Researcher: How does a small helical protein grip a site that mixes exposed hydrophobic side chains with acidic and basic ones? The target is an outer membrane protein assembly factor BamE domain-containing protein from Oxalobacteraceae.

Target sequence: MRKALILAILTLSLAACAQFGRPPPQPGDSREAVLTRLGQPTNVYADGDDTLLEYAYGPFGQYTWMARLGPDGRLRSYEQVLTSAKFATVKPGKDTKETVLRTLGRPTQVTHYASVDGDVWLYRYKEQDVWNSMMSVEFNRQGVVQAMVNGPDEEREVRRR

Starting minibinder: MELRKITEREREELREYYEGFAKLQKEHIRRLIRNGEIATLEDLDQEIAHFLAKFKERRRYYARKNNIELDEEELEREAERLKRIILSN

A model of the two together, with the target as the first chain:
Amino acid sequence: MRKALILAILTLSLAACAQFGRPPPQPGDSREAVLTRLGQPTNVYADGDDTLLEYAYGPFGQYTWMARLGPDGRLRSYEQVLTSAKFATVKPGKDTKETVLRTLGRPTQVTHYASVDGDVWLYRYKEQDVWNSMMSVEFNRQGVVQAMVNGPDEEREVRRR
Amino acid sequence: MELRKITEREREELREYYEGFAKLQKEHIRRLIRNGEIATLEDLDQEIAHFLAKFKERRRYYARKNNIELDEEELEREAERLKRIILSN
Repeated sequence: MRKALILAILTLSLAACAQFGRPPPQPGDSREAVLTRLGQPTNVYADGDDTLLEYAYGPFGQYTWMARLGPDGRLRSYEQVLTSAKFATVKPGKDTKETVLRTLGRPTQVTHYASVDGDVWLYRYKEQDVWNSMMSVEFNRQGVVQAMVNGPDEEREVRRR
Repeated sequence: MELRKITEREREELREYYEGFAKLQKEHIRRLIRNGEIATLEDLDQEIAHFLAKFKERRRYYARKNNIELDEEELEREAERLKRIILSN
């Protein structure tokens, strides 16, 4: 009986996985349901009593989804964070590396510019699902955001021949 | 300091490049219609206007980066051409 039930559960799970485009996790889902649906997170962050599960994917690092679990272990939200709207919530002079990680997840790349006295975090993203764009988050030496600079993803921009 | 004119080769390369994005926008709009996120002609017009505004922004960026004299009439003609691609069957 238990072996038949376990086999039935496994069979059902395999059949569900054969259908691509499974529905996203819903608010109220348990931690286990979220992990079963989405797999192992890329990173995990604490935000007060909340837990943030980062899901970064794509060969160019253009997509990051953030699952927020409340202190009860239940899903509060599941959202794409590499968007113009989400970038607009970052506040120069106030946000830090830690709050940026909780808001946007890990950067695609960390670099430095001669004109910036601090780290620069680069976020590749699909601006409005069409455009290959790069958001640069510039920090001062104290790790506080100084500027948010949006532009083309120059590595994917048109090249002269 | 001095601006140069765009070459015919550059013009054609930009044309082909942005045609690619117009085709992506066409697919994106079709998805939004299927999902019910575009329900009116006004919704459709807003999606197209936003795309064309971004196209012009990118063309101006390219012109500035390469010291190219920007032809605003050509830019408008190219925007209209991309709009036709987006709306094609």

Modeller: All structures and outcomes here come from computation, not experiment. Each step mutates the parent sequence, meaning the best binder so far. The binder has 89 residues, so any higher residue number belongs to the target.

Researcher: Does the variant with Y17L and F51V hold the target more tightly?

Modeller: Seemingly not; its predicted grip loosens greatly, and the parent stays. Tyr17 in helix 1 hydrogen-bonds to and rests against Glu157, while Phe51 in helix 2 covers Val130 and Trp131. The variant cannot be placed reliably, and losing either aromatic side chain could be responsible.

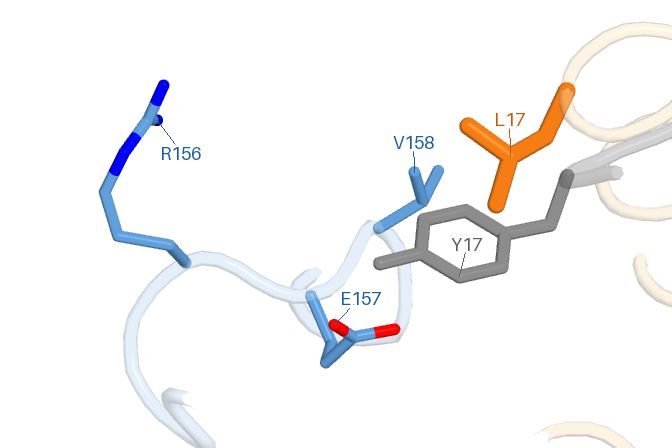
Y17L beside target Arg156, Glu157 and Val158, with the old side chain gray, the new one orange and target residues blue. These views use one predicted model apiece and draw its polar contacts as dashes; some don't hold up in repeat predictions, and the text doesn't count them.

Researcher: Is binding preserved, improved or reduced following E10D and F51Q?

Modeller: Reduced, the prediction says, so neither is kept. Glu10 in helix 1 has no lasting target contact, and the variant's placement is uncertain. A polar glutamine probably suits Val130 and Trp131 less than Phe51 does, though the two mutations are not separated.

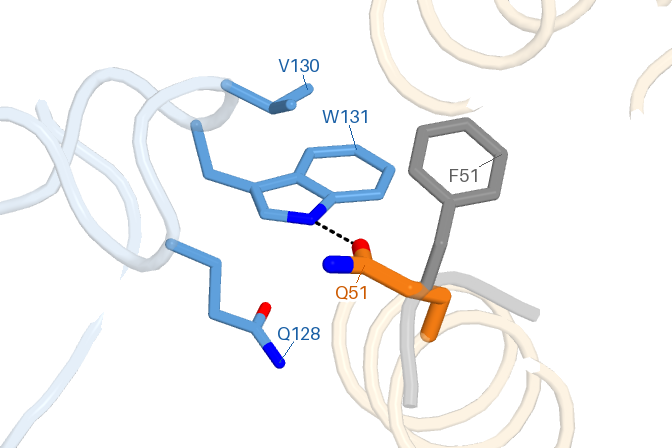
F51Q beside target Gln128, Val130 and Trp131.

Researcher: How does L14R affect the thermodynamic favourability of binding?

Modeller: It is predicted to fall sharply, so Leu14 stays. This helix 1 leucine has no steady partner on the target, and the variant has no dependable bound structure, so contacts leave the loss unexplained.

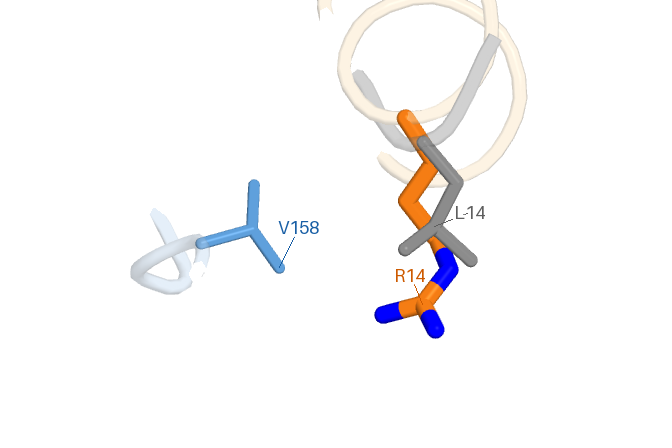
L14R overlaid on the parent's pose, near target Val158.

Researcher: Does the Y61W variant hold on more tightly?

Modeller: Seemingly yes; its modelled grip tightens, and it becomes the parent sequence. Tyr61 in helix 2 lies against Pro152 and hydrogen-bonds to Glu154. Tryptophan gives up that bond but spreads across Pro152, Glu154 and Glu157, while binder Tyr62 gains contact with Arg159. Broader coverage apparently outweighs the hydrogen bond.

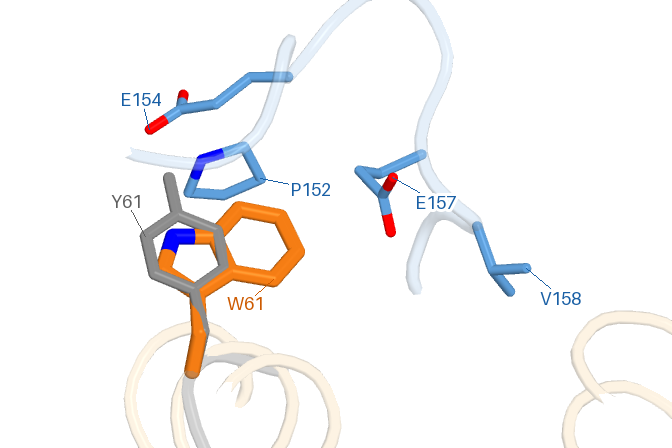
Y61W with target Pro152, Glu154 and Glu157, the old binder overlaid on the new pose.

Researcher: Is binding preserved, improved or reduced following H28V?

Modeller: Improved in the prediction, and Val28 is carried forward. His28 in helix 1 leans on Asp129, whereas valine only grazes Gln128, Asp129 and Val130. A close approach between binder Arg4 and target Arg160 also disappears. Less repulsion may help, but the local contacts hardly explain the gain.

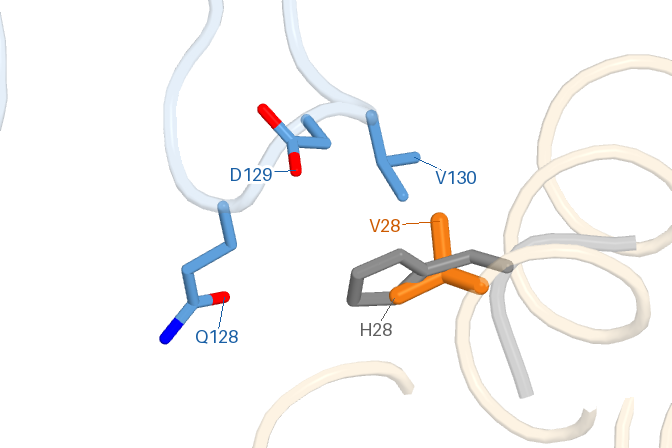
H28V beside target Gln128, Asp129 and Val130.

Researcher: How does R9E affect the favourability of binding?

Modeller: It is essentially unaffected in the model, so the parent stands. Neither side chain at this helix 1 position touches the target steadily, which may be why the charge reversal is tolerated.

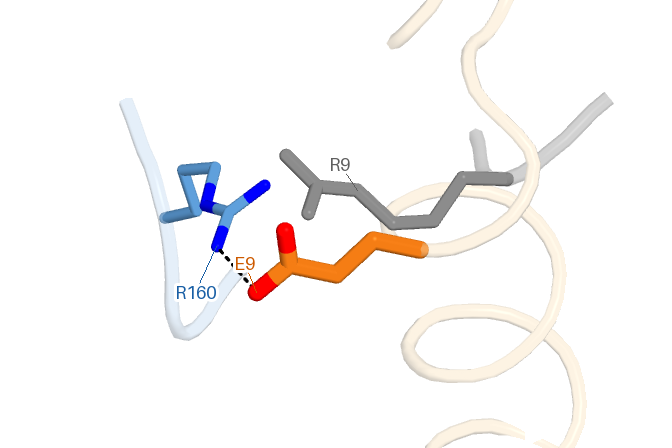
R9E with target Arg160.

Researcher: Does the R58N variant grip more tightly?

Modeller: Seemingly not; its computed hold is far weaker, and Arg58 stays. From helix 2, this arginine forms salt bridges with Glu127 and Glu157, hydrogen-bonds to Ser133 and the Asn132 backbone, and lies against Trp131 and Pro152. The variant has no trustworthy pose. Short, neutral asparagine presumably cannot span that network.

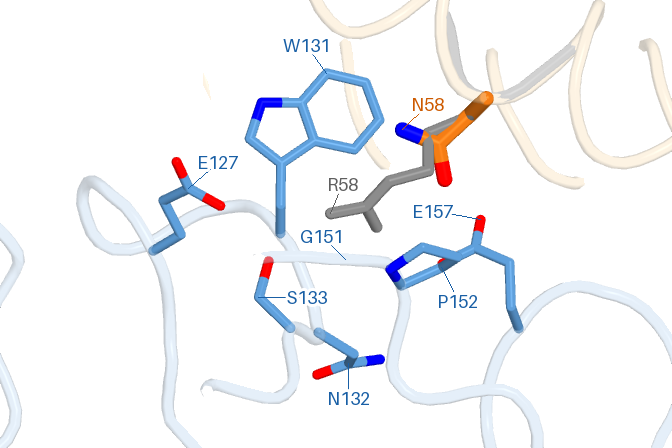
R58N overlaid on the parent's pose, among target Glu127, Trp131, Asn132, Ser133, Pro152 and Glu157.

Researcher: Is binding preserved, improved or reduced following V28K and H50Q?

Modeller: Improved, by prediction, and both enter the parent sequence. Where valine only brushes the target, Lys28 hydrogen-bonds to the Gln128 backbone and rests on Asp129. In helix 2, Gln50 meets Gln128, whereas His50 has no regular partner. Binder Phe55 gains contact with Trp131 as Arg58 loses it, and Tyr18 loses a hydrogen bond to Glu157. Engaging the target's polar loop plausibly helps, but neither mutation can take the credit alone.

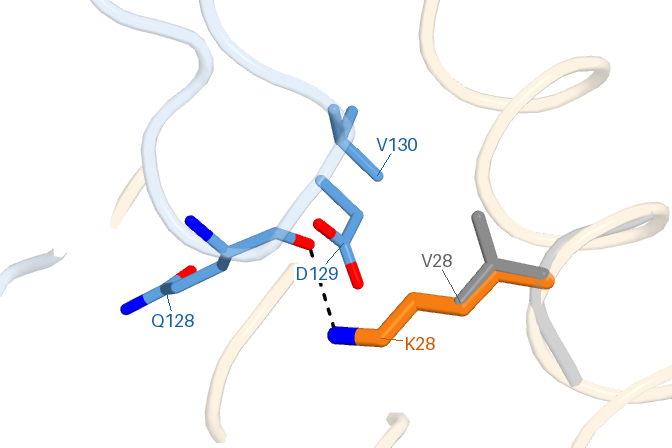
V28K with target Gln128, Asp129 and Val130, the old binder overlaid on the new pose.

Researcher: What does K54W do to the favourability of binding?

Modeller: It drops steeply in the model, so Lys54 remains. This helix 2 lysine pairs with Glu127 and lies along Trp131. The variant cannot be positioned with confidence. Tryptophan removes the positive charge, a likely cost, and its bulk may also fit poorly.

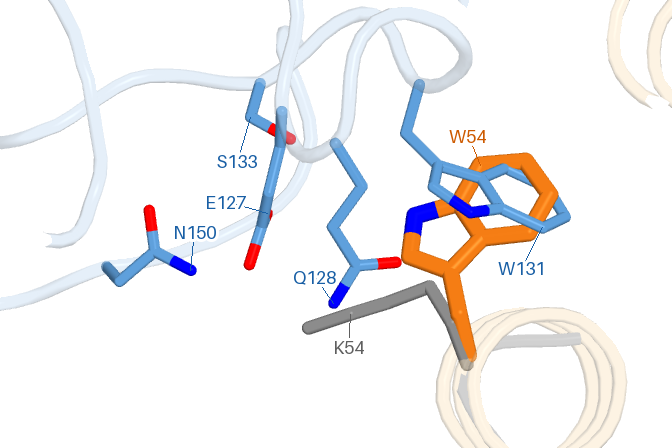
K54W overlaid on the parent's pose, near target Glu127 and Trp131.

Researcher: Does the variant with F51G and Y62R hold on more tightly?

Modeller: Seemingly not; its predicted grip loosens, and both are dropped. Gly51 barely reaches Gln128 and Trp131, where phenylalanine covers Val130 and Trp131. In helix 2, Arg62 trades tyrosine's contact with Val158 for a salt bridge to Glu157. The binder shifts: Arg58 regains Trp131, but Leu14 leaves Val158 and Gln25 leaves Val130. Lost packing may outweigh the new bridge, though the effects are entangled.

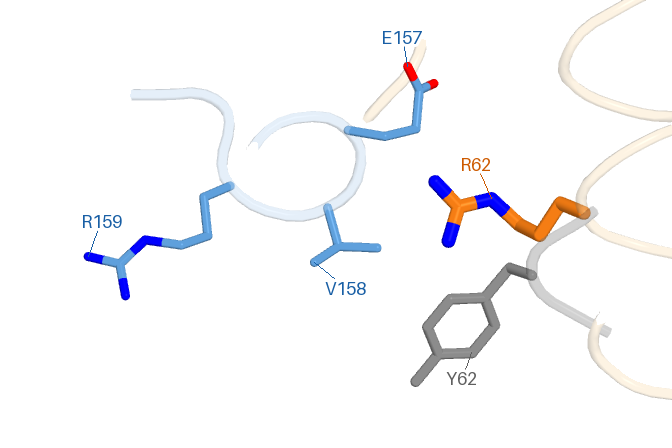
Y62R beside target Glu157, Val158 and Arg159.

Researcher: Is binding preserved, improved or reduced following F51L?

Modeller: Greatly reduced, according to the prediction, so Phe51 is retained. No reliable complex emerges with leucine, although it too is hydrophobic. Together with the valine, glutamine and glycine variants, this suggests that Val130 and Trp131 favour a flat aromatic partner here.

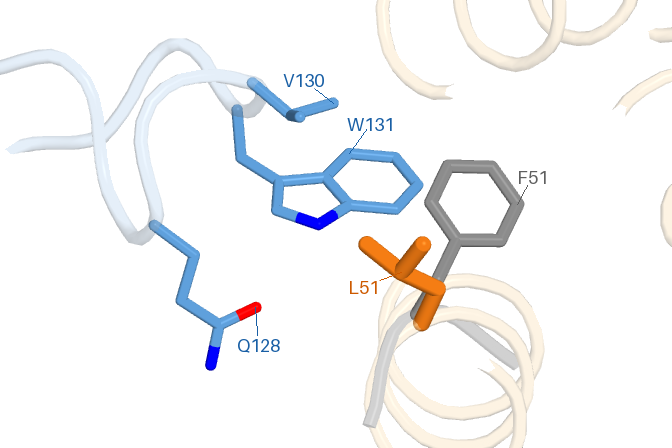
F51L overlaid on the parent's pose, near target Gln128, Val130 and Trp131.

Researcher: How is the favourability of binding affected by W61F?

Modeller: It is computed to go down, and Trp61 stays. Phenylalanine keeps Pro152 and Glu154 but misses Glu157. Tyrosine also falls short of that residue, so the larger ring's reach probably matters.

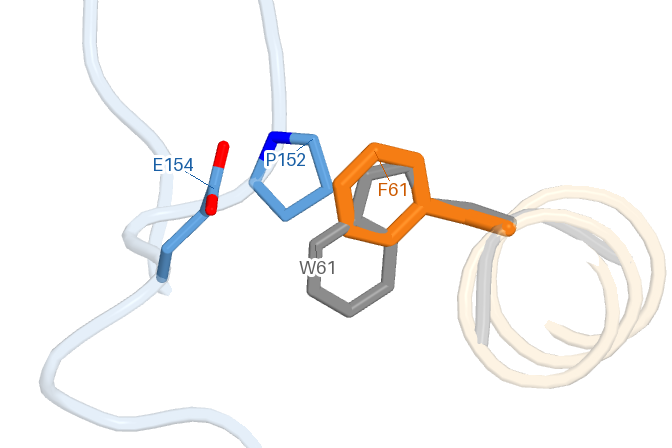
W61F with target Pro152 and Glu154, the old binder overlaid on the new pose.

Researcher: Does the N66S variant hold the target more tightly?

Modeller: Seemingly not; its expected grip stays similar, and the parent is unchanged. Asn66 in helix 2 rests against Arg160, which serine only skims. Binder Tyr62 and Lys65 pick up contact with Arg160, while Lys65 loses its salt bridge to Glu154. These changes may roughly cancel.

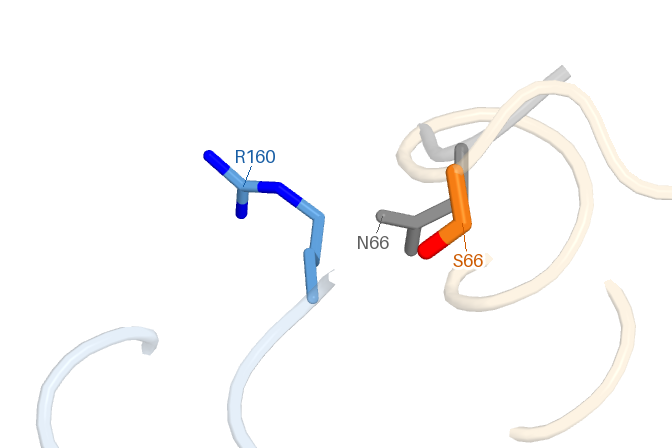
N66S beside target Arg160.

Researcher: Is binding preserved, improved or reduced following F21L?

Modeller: Preserved in the model, and the parent keeps Phe21. That helix 1 ring touches Val130 and Trp131; leucine touches only Trp131. Elsewhere, Tyr17 and Tyr18 gain hydrogen bonds to Asn132 and Glu157 respectively, and Arg58 meets Trp131, while Gln50 leaves Gln128 and Phe55 leaves Trp131. The interface seems able to adjust around a smaller hydrophobe here.

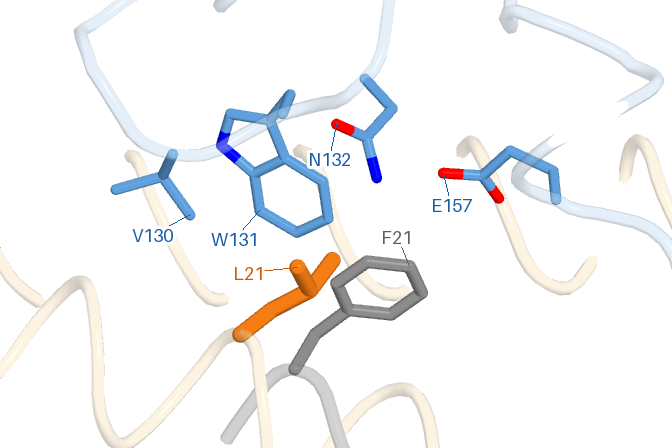
F21L beside target Val130, Trp131, Asn132 and Glu157.

Researcher: How do L14Y and K54M affect the favourability of binding?

Modeller: It is predicted to fall a long way, so neither is adopted. Tyr14 contacts Val158, as leucine does. Met54 still lies along Trp131 but loses the salt bridge to Glu127. Binder Phe21 gains Asn132, and Gln50 loses Gln128. The missing charge is a plausible cause, consistent with K54W, although Tyr14 may contribute.

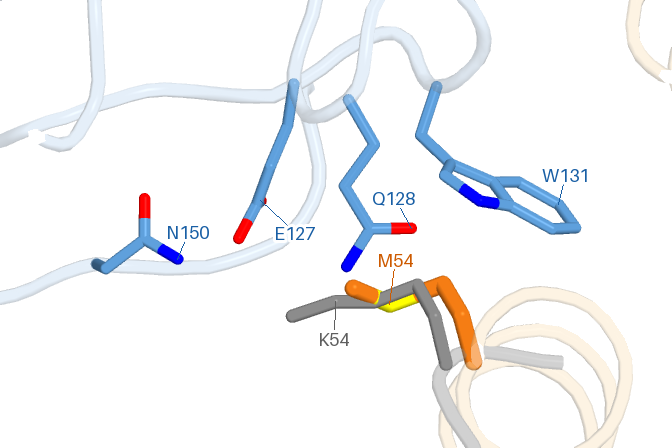
K54M beside target Glu127, Gln128, Trp131 and Asn150.

Researcher: Which design ranks best overall?

Modeller: The one carrying H28K, H50Q and Y61W relative to the start. It is predicted to bind far better than the starting design, with a confidently modelled interface.

Its sequence: MELRKITEREREELREYYEGFAKLQKEKIRRLIRNGEIATLEDLDQEIAQFLAKFKERRRWYARKNNIELDEEELEREAERLKRIILSN

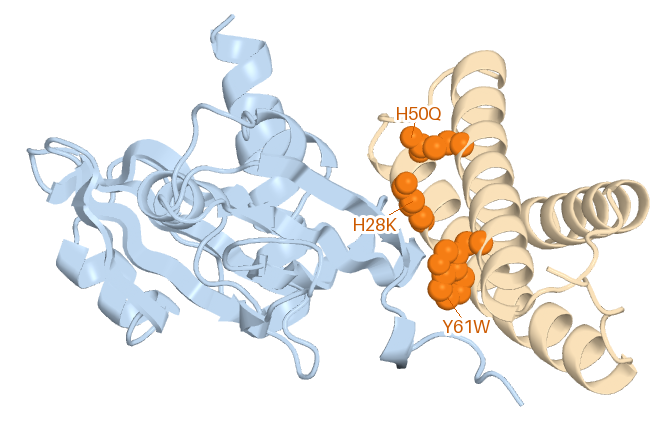
The final complex, with the target pale blue, the binder pale orange and side chains that differ from the start as orange spheres.

Researcher: What does this target want from a binder?

Modeller: The predictions favour hydrophobic cover over target Val130 and Trp131, with phenylalanine at binder position 51 and either phenylalanine or leucine at 21. Alongside, they favour long, positive side chains: Lys54 for Glu127, and Arg58 for Glu127, Glu157 and the nearby strand. Tryptophan at 61 covers Pro152, Glu154 and Glu157 better than smaller rings, and Lys28 with Gln50 suits the loop at Gln128 and Asp129.

Positions 9 and 66 tolerate the changes tried. The predictions argue against removing the ring at 51, neutralising 54 or 58, shrinking 61, or placing arginine at 14.